Student: The target is a bacterial DUF2247 family protein, with this sequence: MESQLLNNIIQKLQAIGFKINWTLLKIGYEGQDFLPKLISSNAISQYTECLVETMESDYELIVQLISPEDEMEFCEILEKLARDENVEQSIQQRKLRVYVVLEALETLPNDYFNGLLELTDTWVSLGLPDDCPHVVQGRNNTYTPQEYYTQDVFNSLLEKNKQWVRDEIEYIKSLEK
The starting binder is a 65-residue minibinder: SDFAEEVVEFFEELLGGETEGDRIDRFLELWDEFWRRDDDGDFIFQYLLFRFLVKILFKFIDSRR

In silico complex, binder last:
């Protein structure tokens, strides 16, 4: 049950077209800054098991990640794998951020009031970053609550959020070509 | 009337609308009237308070069906 949900995250990231690497998995496991813990040790172990089935090279350290003695050994191995990769952490964080926004969009209420609330909740939880596509009532704008919470504003901001996701995916993929 | 009765009357006024949309509109009007001017402050705090009051509003709506 638990591992099936968290495997779903890795599979969704792959379906988007993102490369899965140890740095990404470590960030998702630990949580960082405004990103919660998204990926369980069980999901990483299951992913690793699938990975080993296709590998030819020396994979002793990777195999230990499938069945570590304890959490400390798991964390040490994952840390080492991530450190040895030398990939840009900020790019991996952006992949997880895309996942969070995509999940919010897929589960979004249809009505404008709750829809706007959930979009705002999502971006507040992500720390309202500088590239945030979402407009929040009263933040750097003169919207009254009555002007903001409308169908028209919801439709407009929904599209801006969807476009941000498309743009972010395209950009991240361009960096990984 | 005492303070508790004033709080009950406040939420009864919010729940007086015939539709969920009417109640939301009334809530937004009251929020705009009472908190709009207090806003040089922390936006995050104001949003969290707003969000909390929305949760209370919907709990009251659900309890009445």
Which part of the target does it address, and how?

Tutor: The modelled site combines a helical stretch of the target, from Y112 to V124, with L128, V136 to R139 and several residues between Y143 and Y149, most of them in loops. The binder's helices 2 and 3 face it. From helix 2, I24 packs against the target's F113, while L28, W31 and D32 sit around P145. From helix 3, Y47 and R51 reach the polar and charged residues near D121, F43 covers L128, V136 and R139, and F50, V54 and F58 add greasy contacts. Everything here, structures and outcomes alike, is computed by a structure prediction model; no binding has been measured.

Student: The first step makes two substitutions in binder helix 3: Y to D at position 47 and R to H at position 51. What happens?

Tutor: Predicted binding is reduced by a large margin, so the starting design remains the template. There, Y47 hydrogen-bonds to the backbone of the target's L117 and to D121, and packs on T120 and V124. R51 forms salt bridges with E118 and D121. With D47 and H51, the model no longer places the binder with confidence. A likely reason is charge: an aspartate next to acidic D121 and E118 should be repelled, and the arginine's firm positive charge is gone. The two changes can't be separated.

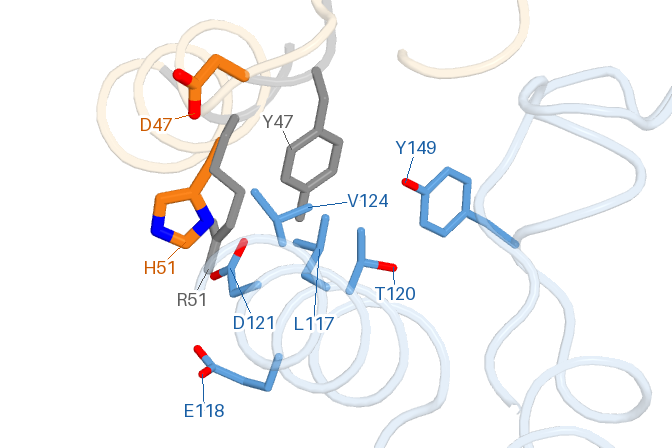
Y47D and R51H, with the variant laid onto the earlier design's pose: old side chains gray, new ones orange, and target residues L117, E118, T120, D121, V124 and Y149 blue. These views use one predicted model apiece and draw its polar contacts as dashes; the text counts only contacts that most of the models share.

Student: Next, D to Y at position 32, in binder helix 2. D32 starts out packed on the target's P145 and Q146.

Tutor: It comes out ahead in the prediction and becomes the template. Y32 keeps both neighbors and adds T144, while the binder's W35 now packs on P145 too. The probable gain is size and aromaticity: a tyrosine ring covers more of this proline-containing stretch than a short, charged aspartate can.

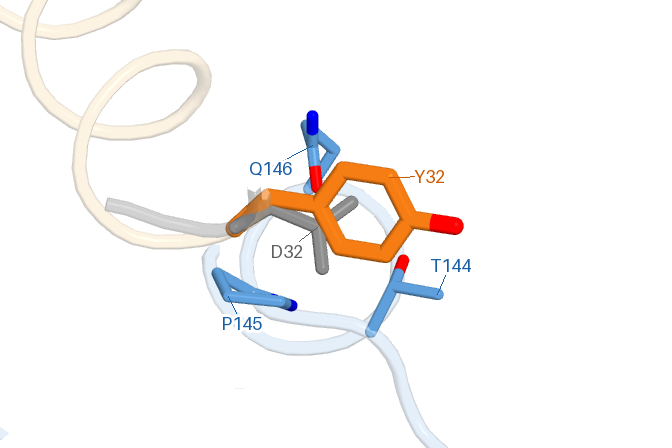
D32Y beside target residues T144, P145 and Q146.

Student: Then E to G at position 12, in helix 1. Does that helix meet the target?

Tutor: Not at this position. Predicted binding is unchanged, and the template stays. Neither E12 nor G12 has a steady contact with the target, which probably explains the flat result.

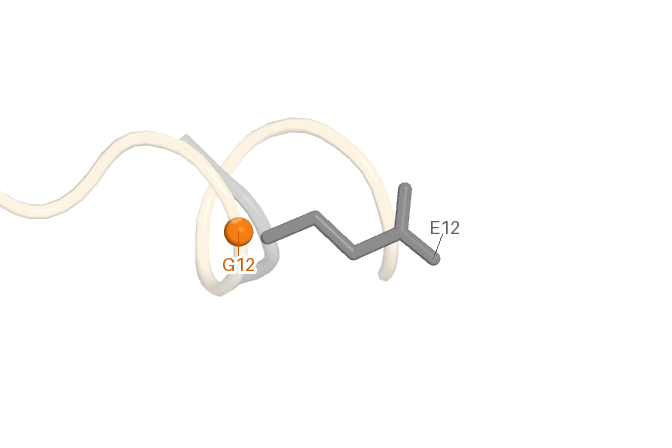
E12G, with no target residue close enough to be drawn.

Student: Back to position 32, this time Y to F. That removes only the hydroxyl group.

Tutor: The phenylalanine falls behind in the prediction, and Y32 stays in the template. F32 packs on the same three target residues, T144, P145 and Q146, so the listed contacts don't explain the drop. The hydroxyl is the only chemical difference, so it presumably helps in this partly polar spot, though no hydrogen bond is seen for it.

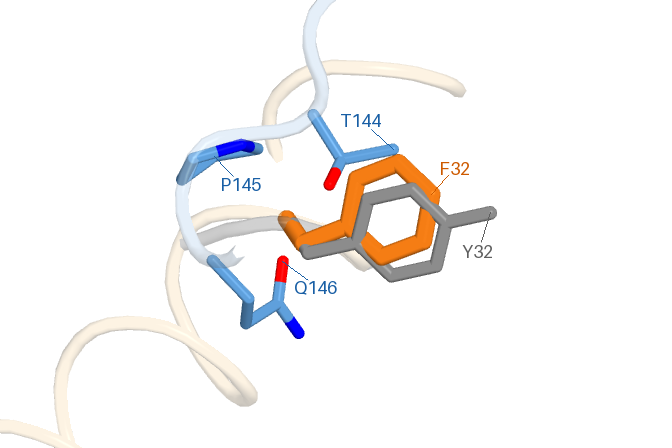
Y32F beside target residues T144, P145 and Q146.

Student: The next step pairs G to E at position 21, in helix 2, with F to P at position 43, in helix 3.

Tutor: Predicted binding is improved, and the pair joins the template. E21 makes only a marginal contact with the target's Y112, where G21 had none. At 43, the phenylalanine packed on L128, V136 and R139; the proline packs on G138 and R139. Around them, I44 picks up L128 and R139, F50 gains F113, and L28 loses P145. Perhaps the smaller proline leaves room for I44 to cover L128, but the step doesn't show which substitution earns the gain.

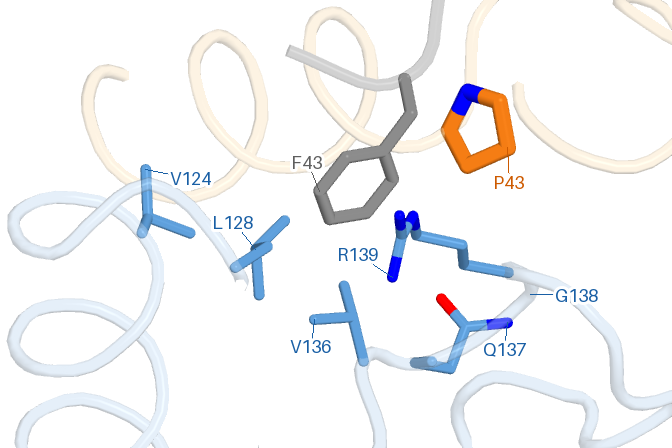
F43P beside target residues V124, L128, V136, Q137, G138 and R139.

Student: I44 now touches the target. What about I to V at position 44?

Tutor: Predicted binding holds level, and the template keeps I44. The isoleucine packs on the target's L128 and R139; the valine touches them only lightly, along with V124. Both are greasy, branched side chains, so losing one carbon is probably a small matter here.

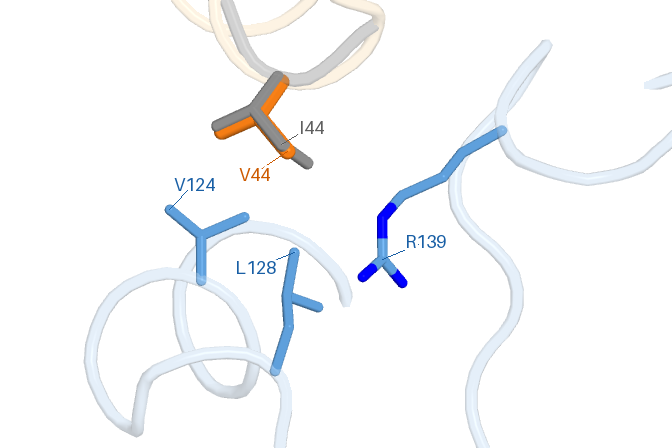
I44V beside target residues V124, L128 and R139.

Student: Now four at once: I to F at position 24, P to L at position 43, Y to W at position 47 and F to W at position 50.

Tutor: The set comes out far behind in the prediction, and the template stands. The whole pose shifts. Position 24 leaves the target's F113 for Q146, and position 50 gives up F113, L117 and Y149 for a faint touch on Q137. L43 packs on V124, G127 and L128 instead of G138 and R139. W47 keeps a hydrogen bond to D121 but loses the one to the backbone of L117. Added bulk may be what pushes the binder out of place, though no single substitution can be blamed.

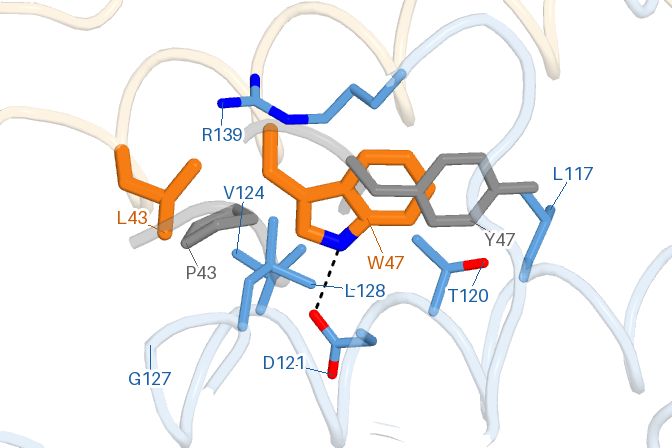
Y47W and P43L, with the old binder laid onto the new pose, beside target residues L117, T120, D121, V124, G127, L128 and R139.

Student: The next step has E to G at position 29, in helix 2, and D to E at position 62, in helix 3.

Tutor: The pair leaves predicted binding unchanged, so neither is carried forward. Position 29 only grazes the target's Q146, with either residue. Position 62 has no steady contact before or after. With so little at stake at the interface, a flat result is reasonable.

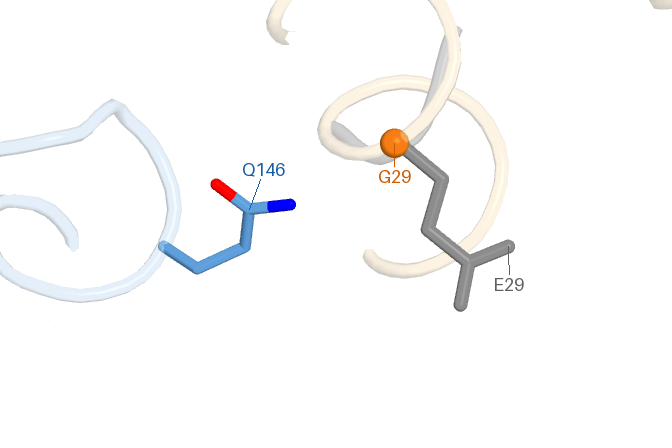
E29G beside target residue Q146.

Student: Then E to L at position 21 together with P to Y at position 43.

Tutor: Predicted binding is reduced, and E21 and P43 stay. L21 still grazes the target's Y112, and Y43 still packs on G138 and R139. The losses lie nearby: W35 no longer packs on T144, nor I44 on R139. A bulky tyrosine at 43 may crowd I44, but the leucine could equally be at fault.

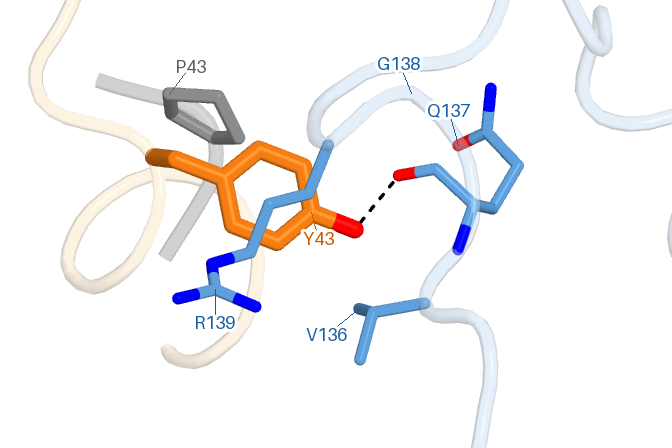
P43Y beside target residues V136, Q137, G138 and R139.

Student: What about F to V at position 60, near the end of helix 3?

Tutor: It makes no difference in the prediction, and the template keeps F60. Neither side chain has a steady contact with the target, so the interface has little reason to respond.

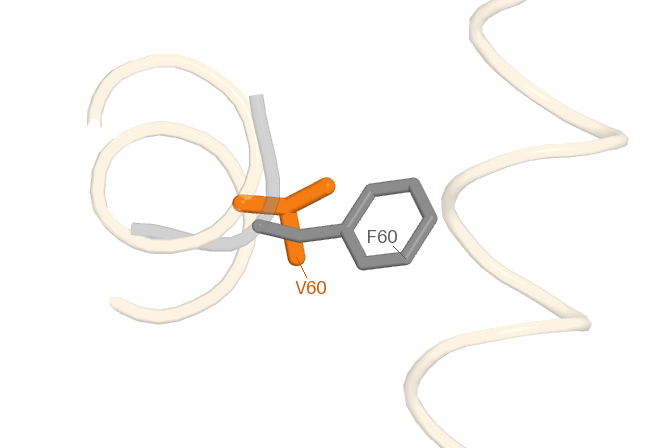
F60V, with no target residue close enough to be drawn.

Student: L to F at position 48, also in helix 3, puts a larger side chain near the target's V124.

Tutor: Predicted binding is again unchanged, and L48 remains. The leucine grazes V124, whereas the phenylalanine packs on it properly. That extra greasy contact seems to be worth little by itself.

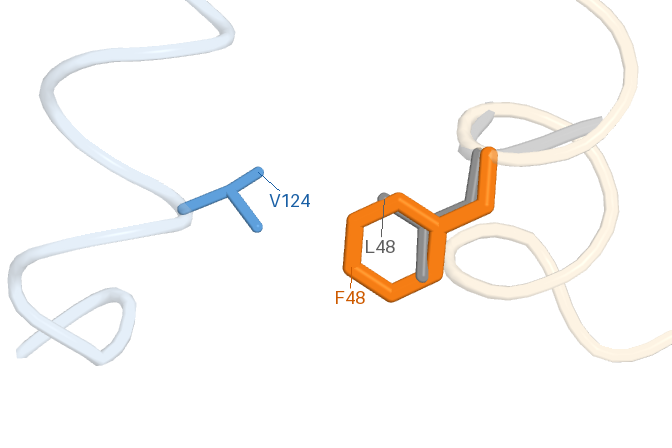
L48F beside target residue V124.

Student: D to E at position 62 returns, now alone.

Tutor: It ranks level with the template, which keeps D62. The two acids carry the same charge, and neither has a steady contact with the target.

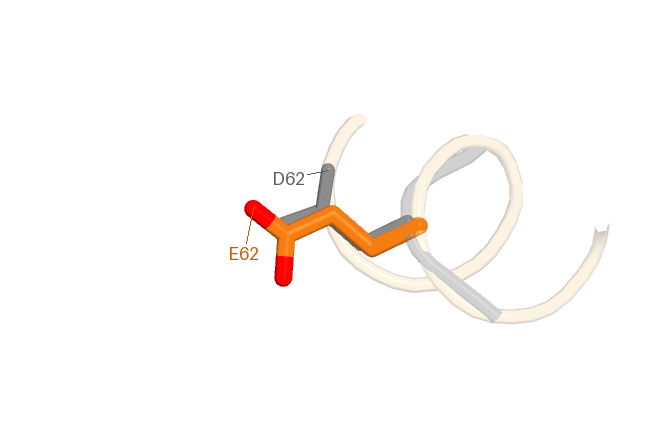
D62E, with no target residue close enough to be drawn.

Student: Another set of four: E to G at position 12 and E to S at position 13 in helix 1, D to Q at position 25 in helix 2, and K to D at position 55 in helix 3.

Tutor: This set comes out ahead in the prediction and becomes the template. Only position 25 gains a direct contact: D25 had none, while Q25 hydrogen-bonds to the target's Y112. E21 now also hydrogen-bonds to Y112 and packs on it, and F58 adds N114. In exchange, P43 loses G138 and R51 loses its salt bridge with E118. The new polar contacts at Y112 are a plausible source of the gain. E12G was neutral alone, but E13S and K55D are never tested separately, so credit stays shared.

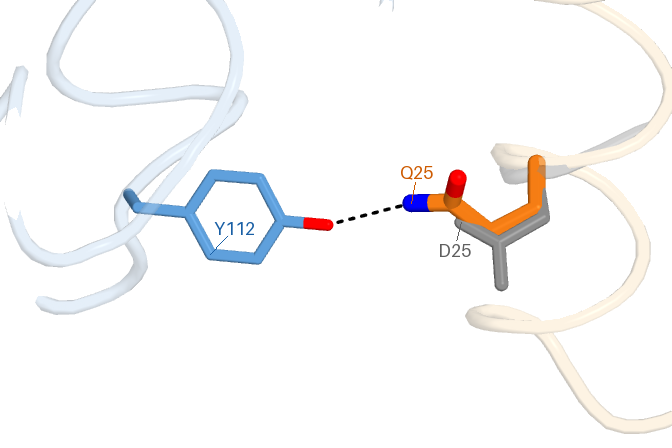
D25Q beside target residue Y112.

Student: Next, W to Q at position 35, in helix 2, with Y to I at position 47.

Tutor: The pair falls behind in the prediction, and the template holds. Q35 gains a hydrogen bond to the target's Q137 but gives up the tryptophan's packing on T144 and P145. I47 packs only on V136, losing T120, V124 and the hydrogen bonds to D121 and the backbone of L117. An isoleucine side chain can't hydrogen-bond, which probably costs something here, though the share due to each substitution is unknown.

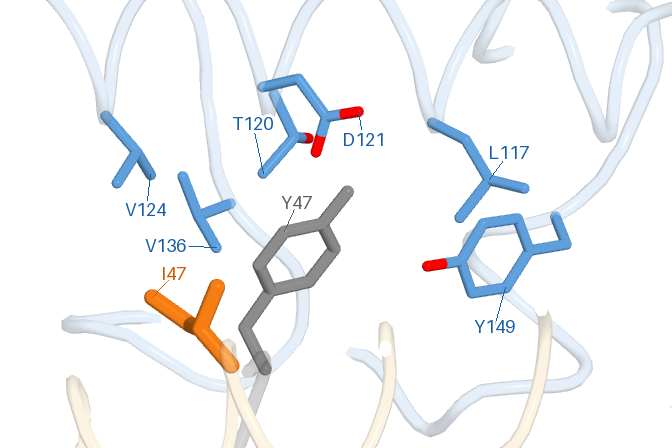
Y47I beside target residues L117, T120, D121, V124, V136 and Y149.

Student: And E to L at position 21 with L to I at position 28, both in helix 2?

Tutor: Predicted binding is reduced sharply, and the template is kept. L21 loses the hydrogen bond to the target's Y112 and only grazes it. I28 actually touches more than L28 did, adding F113, P145 and Q146 to Y149. The contacts therefore don't fully explain so large a drop; losing the polar link to Y112 may be part of it.

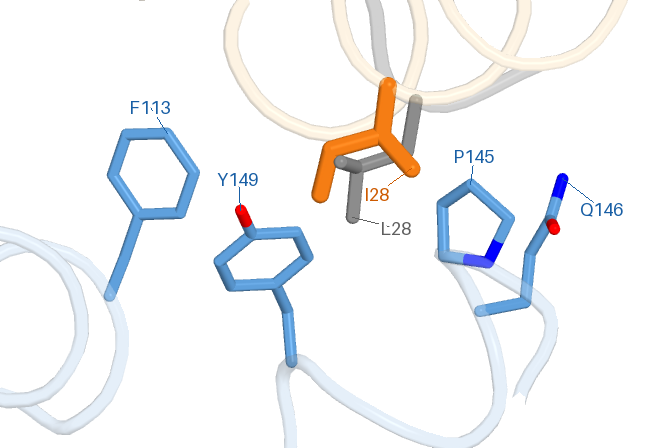
L28I beside target residues F113, P145, Q146 and Y149.

Student: No steps remain. Which design is the overall best?

Tutor: It is the template from the step that brought in Q25, and it is predicted to bind far better than the starting design. It carries D32Y, G21E, F43P, E12G, E13S, D25Q and K55D: SDFAEEVVEFFGSLLGGETEEDRIQRFLELWYEFWRRDDDGDPIFQYLLFRFLVDILFKFIDSRR

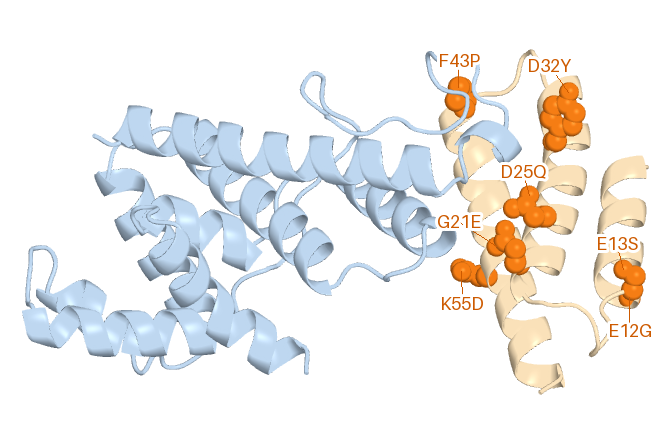
The whole final complex, with the target pale blue, the binder pale orange, and the side chains that differ from the start shown as orange spheres.

Student: So what does this target want from a binder?

Tutor: The predictions favor a greasy, aromatic surface with polar groups at set points. The clearest lesson is at position 32, tested alone: tyrosine beats both aspartate and phenylalanine beside T144, P145 and Q146. Position 47 also seems to want tyrosine, which can pack and hydrogen-bond near L117 and D121; aspartate, tryptophan and isoleucine all sit in losing sets, though never alone. Arginine at 51 suits acidic D121, and histidine appears only in a losing pair.

Near Y112, polar side chains look best: glutamate at 21 and glutamine at 25. Leucine at 21 loses in both of its pairings. Proline at 43 arrives in a winning pair, while leucine and tyrosine there belong to losing sets. Keeping I24, L28, W35 and F50 is the cautious choice, since their replacements appear only in losing combinations. Position 44 accepts isoleucine or valine.

What to avoid is an acid facing D121 and E118, several bulky swaps at once, and trust in contact gains alone, as L48F and L28I show. Positions 12, 29, 60 and 62 have little or no contact with the target, and the changes tried there on their own, or together in the case of 29 and 62, leave predicted binding about where it was.